The binder covers a patch of a peptidylprolyl isomerase from a Nitrospinota bacterium, a surface made mostly of loops with some helix and strand. Methionine, proline and phenylalanine side chains offer nonpolar contact there, while charged residues and backbone groups offer polar partners. All structures and binding effects described here are computed, and none of these binders has been made or assayed.

The target sequence is: MKDLEKEWNPSAKEVKDEYENNKEKYQTTGKVTAAHIMVMSEKEAKDLLGKLDKDDDFAELAKKYSHAPERQSGGSLGEMTKGQHLKTGLPAIIEETAFMLKAGTYSGVIKSQFGWHIVKTSGKSESRRLPFEEVREAIEKPWRESSEPKV

The starting design, a 93-residue minibinder, is: GEEYDVPKPSKEFLRALIREGLKYFSKEELKRAIRELREEARERVEEYFEIEGIEDSEEIKKIKRLYRAVVFMYWLERKVARRKAEKLEEAAQ

The predicted pose of the binder on its target:
Amino acid sequence: MKDLEKEWNPSAKEVKDEYENNKEKYQTTGKVTAAHIMVMSEKEAKDLLGKLDKDDDFAELAKKYSHAPERQSGGSLGEMTKGQHLKTGLPAIIEETAFMLKAGTYSGVIKSQFGWHIVKTSGKSESRRLPFEEVREAIEKPWRESSEPKV
Amino acid sequence: GEEYDVPKPSKEFLRALIREGLKYFSKEELKRAIRELREEARERVEEYFEIEGIEDSEEIKKIKRLYRAVVFMYWLERKVARRKAEKLEEAAQ
Repeated sequence: MKDLEKEWNPSAKEVKDEYENNKEKYQTTGKVTAAHIMVMSEKEAKDLLGKLDKDDDFAELAKKYSHAPERQSGGSLGEMTKGQHLKTGLPAIIEETAFMLKAGTYSGVIKSQFGWHIVKTSGKSESRRLPFEEVREAIEKPWRESSEPKV
Repeated sequence: GEEYDVPKPSKEFLRALIREGLKYFSKEELKRAIRELREEARERVEEYFEIEGIEDSEEIKKIKRLYRAVVFMYWLERKVARRKAEKLEEAAQ
């Protein structure tokens, strides 16, 4: 009946469907190195952006003007992975912005529940989708381990 | 928006943050942290307005109170989250 049935039970279609339906499970974890400046009004943030556009140093502006505790380290947030904002207490928009930026660039003005921010990303290692062929054998092992969300 | 359109602090947010903090700090530790962070927030806000050369007025005094409250809550959120992460990491070892 099953000309291509594998010894472990998953069909070739089931293996491919697992990969296609769960692509986020089959990718490397991206990381960013980021910093931010937090001020209490949009005008203050726009003024800082103007200074950055004139090549003022981001870390020095953070030390002088930011209200965040990391100002003492030039606004450094260190290295982050996606979802880490739940462990650091950072507003989610800061982490999201850091992952959207090209390395070596800074954001426009963004708002959080705590005020107004400018985010800078100084380094990235990008998330990479693992090609199906690289993960085929891992998927062909016990099927159940890859099918349930974590809560 | 307005030049001083500062986000308003939420009492409900602060209450939830304190409840969360009590899971990972003793009551005395948390009270001390709150006292210290309120003072640090006050000092930072005063320093900022001195750097900007902004003179006090009744409006500026109200803005400073909002700044202090929000800065304090941001610092407390960061401190509670860091402590939580430390405790969960210790329990996993």

The binder meets the target mainly through its second and third helices. Each round makes substitutions in the best design so far, called the reference, and is judged against it.

Round 1 tries F13M+R44K+Y74F. Binder F13, in helix 1, touches target F114, and R44, in helix 2, hydrogen-bonds to the target backbone at K64, Y65 and S66. Y74, in helix 3, sits among target M38, A68, P69, P91 and F114 and hydrogen-bonds to H36 and E70. The variant scores far below the reference and cannot be placed reliably on the target. Lysine has fewer hydrogen-bond donors than arginine and phenylalanine lacks tyrosine's hydroxyl, so lost polar contacts may contribute, but no single substitution can be blamed.

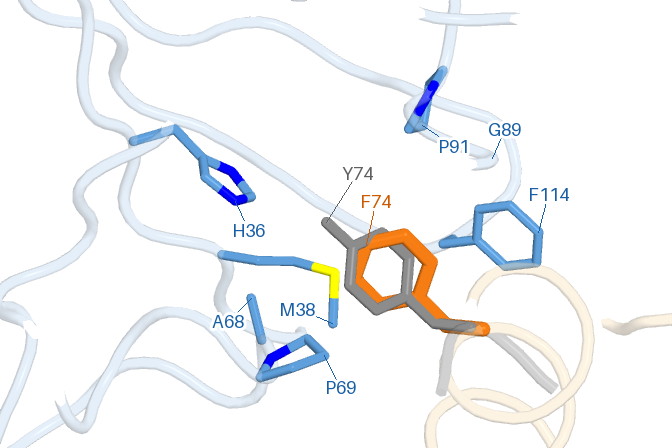
Y74F is shown among target H36, M38, P69 and F114, with the old side chain gray, the new one orange and target residues blue. In every panel, a dashed line is a polar contact in that particular model; only those that persist from model to model count as bonds in the text.

Round 2 replaces two tyrosines with Y48I+Y67F. Both hydrogen-bond to target E44; Y48, in helix 2, also lies against target Y65 and H67, and Y67, in helix 3, against M40. Predicted binding is essentially unchanged, and the reference stays. The new residues give up E44 but keep those other neighbors, which suggests the hydrogen bonds are dispensable.

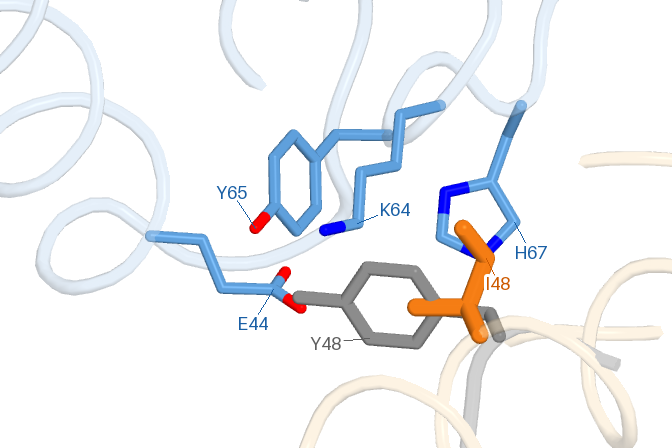
Y48I is shown beside target E44, K64, Y65 and H67.

Round 3 makes Y74V+R78W in helix 3. Y74 occupies the largely nonpolar site around target M38, while R78 forms a salt bridge with target E70 and a hydrogen bond to the T88 backbone. The pair is predicted to weaken binding greatly, and no dependable bound structure emerges. Valine may be too small for the tyrosine's site, or tryptophan too bulky beside the target loop.

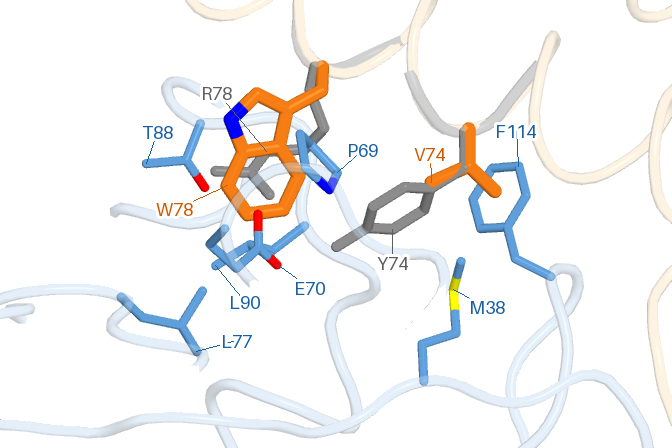
Y74V+R78W is laid onto the reference pose near target M38, P69, E70, T88 and F114.

Round 4 brings V6S+W75Y+E77Q. V6, in the binder's N-terminal loop, grazes target M40. In helix 3, W75 hydrogen-bonds to the target H67 backbone and touches A68 and P69, while E77 rests against target G89 and F114. This design scores far above the reference and replaces it. Y75 keeps the backbone bond and the P69 contact with a smaller ring, Q77 gains a hydrogen bond to the G89 backbone, and S6 has no lasting contact. Unlike a charged glutamate, glutamine can donate to a backbone carbonyl, a plausible source of the gain, though the three substitutions are not separated.

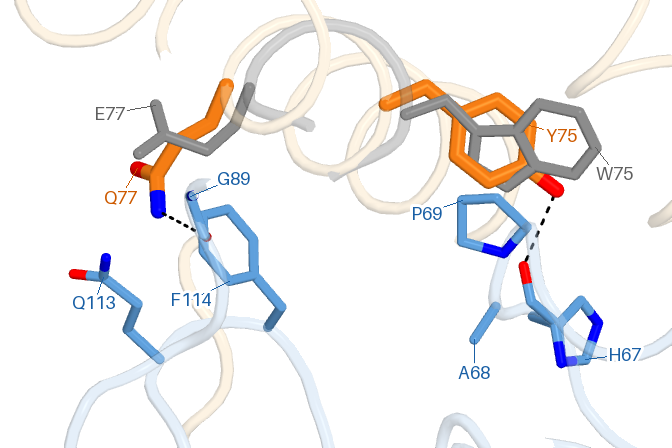
W75Y+E77Q is shown with target H67, P69, G89 and F114.

Round 5 tests P7R+R82Q. Binder P7 leans on target Q113 and F114, and R82, in helix 3, on T88. The variant scores level with the reference and is not kept. R7 only brushes Q113, while Q82 still meets T88 and adds a backbone-to-backbone hydrogen bond with target K87. Either the changes offset each other or neither matters much.

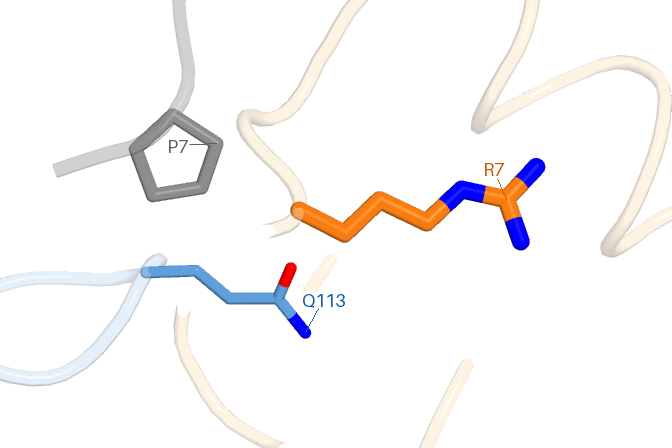
P7R is shown near target Q113, with the old binder laid onto the new pose.

Round 6 combines F13M+Y75F+R82K. F13 touches target F114, Y75 bonds to the target H67 backbone, and R82 touches target T88. Binding is predicted to weaken, so the reference stands. The new side chains retain the packing partners, but F75 has no hydroxyl for the H67 bond. That loss is the most visible explanation, although the other substitutions could contribute.

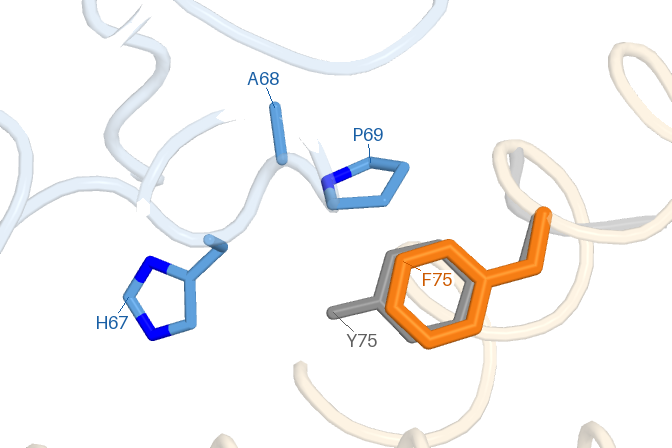
Y75F is shown against target H67, A68 and P69.

Round 7 introduces G1H+V45S. G1, at the binder's tip, has no stable partner, and V45, in helix 2, just reaches target H67. The result scores far below the reference. Neither new residue holds a target contact, yet binder R44 loses its bond to target K64, and Y48 and I51 lose target Y65 and K64 respectively. A small polar serine may disturb how helix 2 is seated, but the direct contacts do not explain the drop.

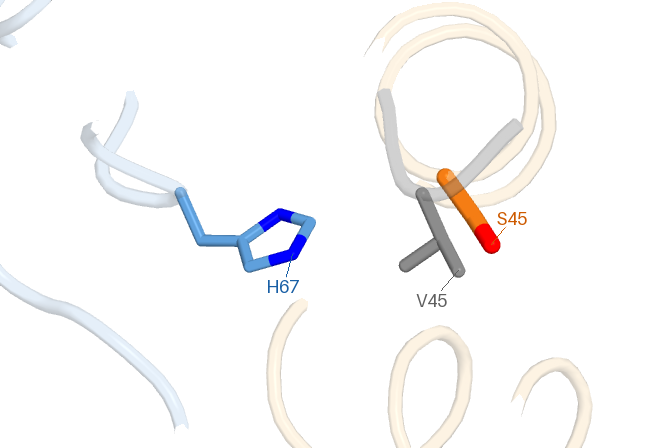
V45S is shown near target H67.

Round 8 examines S6D+Y48F. S6 makes no regular contact, whereas Y48 hydrogen-bonds to target E44 and lies along E44, Y65 and H67. Predicted binding hardly moves, and the reference is retained. D6 skims target M40 and W116, and F48 preserves the ring's contacts without the hydrogen bond. The hydroxyl at position 48 again looks optional.

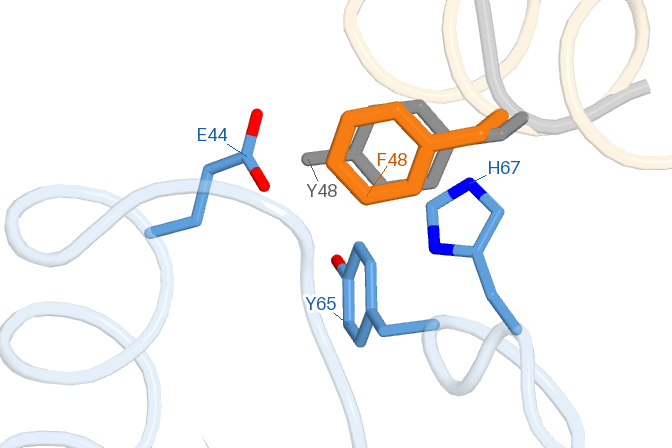
Y48F is shown with target E44, Y65 and H67.

Round 9 takes Y48F+Y67L. Both tyrosines hydrogen-bond to target E44, with Y48 also against Y65 and H67 and Y67 against M40. This combination is predicted to weaken binding sharply. F48 now touches only H67, L67 meets M40 and H67, and binder I51 and V71 lose target K64 and M40 respectively. Because Y48F is tolerated in round 8 and Y67F in round 2, suspicion falls on leucine, whose branched shape may shift the local packing, alone or together with F48.

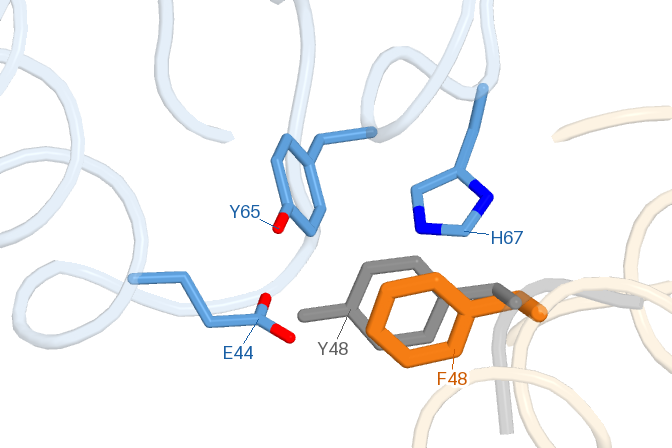
Y48F is shown in this variant beside target E44, Y65 and H67.

Round 10 applies Y67R+R82K. Y67 covers target M40 and bonds to E44, and R82 sits against target T88. The design scores above the reference and takes its place. R67 keeps M40 and forms a salt bridge with E44, K82 keeps T88, and binder E3 regains contacts with target S41 and K43. Arginine plausibly suits this spot by laying its hydrocarbon stem on the methionine and offering its charge to the glutamate, though R82K may share the credit.

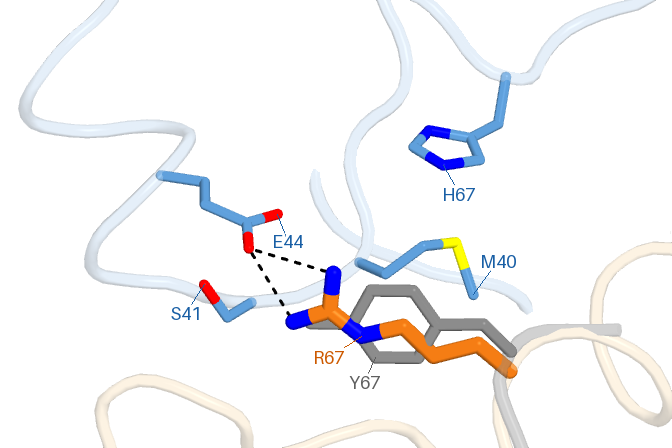
Y67R is shown among target M40, S41, E44 and H67.

Round 11 turns to E3Y+M73L. E3 makes a backbone hydrogen bond with target S41 and touches K43, while M73, in helix 3, lightly contacts target F114. The variant scores about even with the reference, which stays. Y3 loses its hold on the target and L73 remains marginal, so the E3 contacts appear to add little.

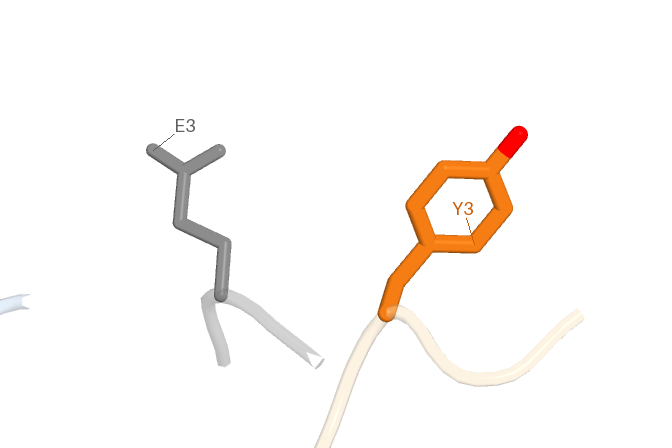
E3Y is shown with the old binder laid onto the new pose and no target residue near enough to draw.

Round 12 makes P7K+E52D+R78L. P7 now lies along target Q113 through W116, E52 in helix 2 grazes target Y65, and R78 bonds to target E70 and the T88 backbone. Predicted binding is little changed, and nothing is carried forward. K7 only skims Q113, D52 has no steady partner, and L78 rests on target P69 and G89. Nonpolar contact may compensate for the lost salt bridge. This tolerance points toward Y74V as the trouble in round 3, without clearing tryptophan.

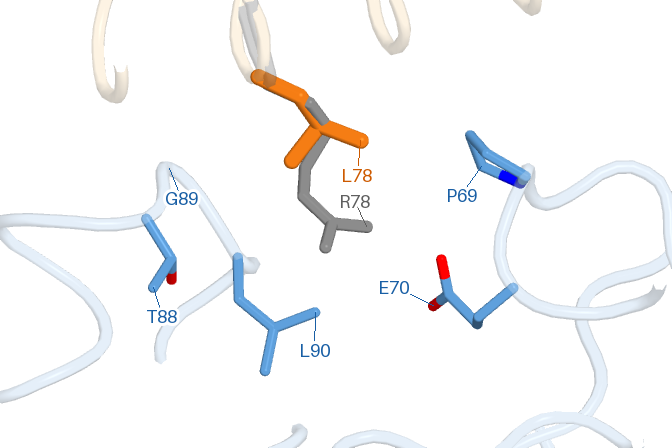
R78L is shown with target P69, E70, T88, G89 and L90.

Round 13 tries R67K+V70H. R67 pairs with target E44 and touches M40, and V70, a helical turn away, contacts target M40 and F114. The variant scores far below the reference. K67 preserves both kinds of contact, whereas H70 keeps M40 but loses F114, as does binder P7. A rigid, polar ring may fit poorly between these nonpolar residues, although an effect of lysine is not excluded.

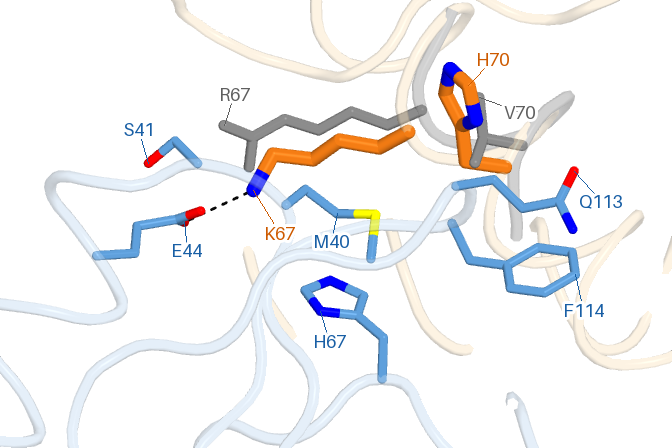
R67K+V70H is shown near target M40, E44 and F114.

Round 14 tests P7I+V70R+A81Y. P7 runs along target Q113 through W116, V70 spans target M40 and F114, and A81, in helix 3, touches target T88. Binding is predicted to stay much the same, leaving the reference in place. I7 meets target K111 and W116, and Y81 reaches target L86, T88 and G89. R70 keeps M40 and F114 and hydrogen-bonds to the M40 backbone, so size alone is unlikely to explain round 13; a flexible chain may adapt where a ring cannot.

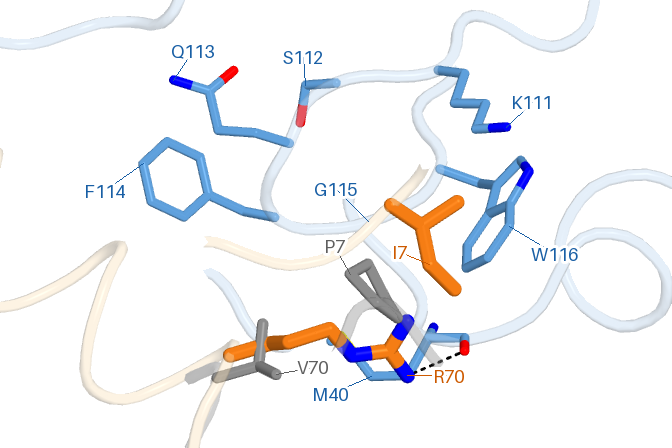
P7I+V70R is shown with target M40, K111, F114 and W116.

Round 15 brings E2A+E47M. Binder E2 brushes target S41, and E47, in helix 2, forms a salt bridge with target R71. The design scores on a par with the reference and is not adopted. Neither new residue stays in touch with the target. The bridge seems to be worth little, as is common when water competes for the charges.

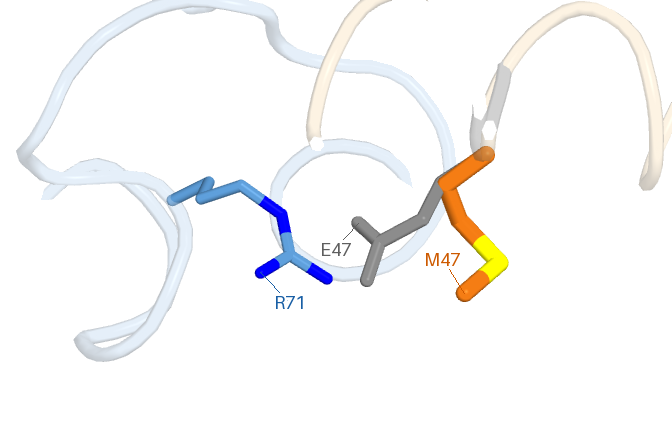
E47M is shown near target R71.

The best design overall comes from round 10. It carries V6S+Y67R+W75Y+E77Q+R82K, scores far above the start, and has a confidently predicted interface.

Its sequence is: GEEYDSPKPSKEFLRALIREGLKYFSKEELKRAIRELREEARERVEEYFEIEGIEDSEEIKKIKRLRRAVVFMYYLQRKVAKRKAEKLEEAAQ

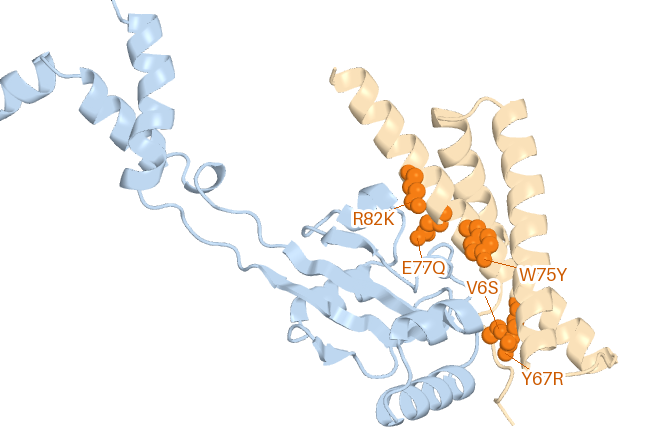
The whole final complex is shown with the target pale blue, the binder pale orange and the side chains that differ from the start as orange spheres.

Against this target, the predictions favor an interface carried by binder helix 3. They favor tyrosine at 74, among target M38, P69, P91 and F114, with tyrosine at 75 and glutamine at 77 to hydrogen-bond to the target backbone at H67 and G89. Arginine at 67 suits target M40 and E44, and position 70 accepts valine or arginine, each reaching both M40 and F114. In helix 2, R44 and V45 are best kept, along with an aromatic or sizable nonpolar residue at 48. Binder positions 2, 3 and 7 and the salt bridges from 47 and 78 look more forgiving. Because every substitution is made in company, the cautions are inferences: avoid shrinking residue 74, removing the hydroxyl at 75, or placing methionine at 13, serine at 45, leucine at 67 or histidine at 70.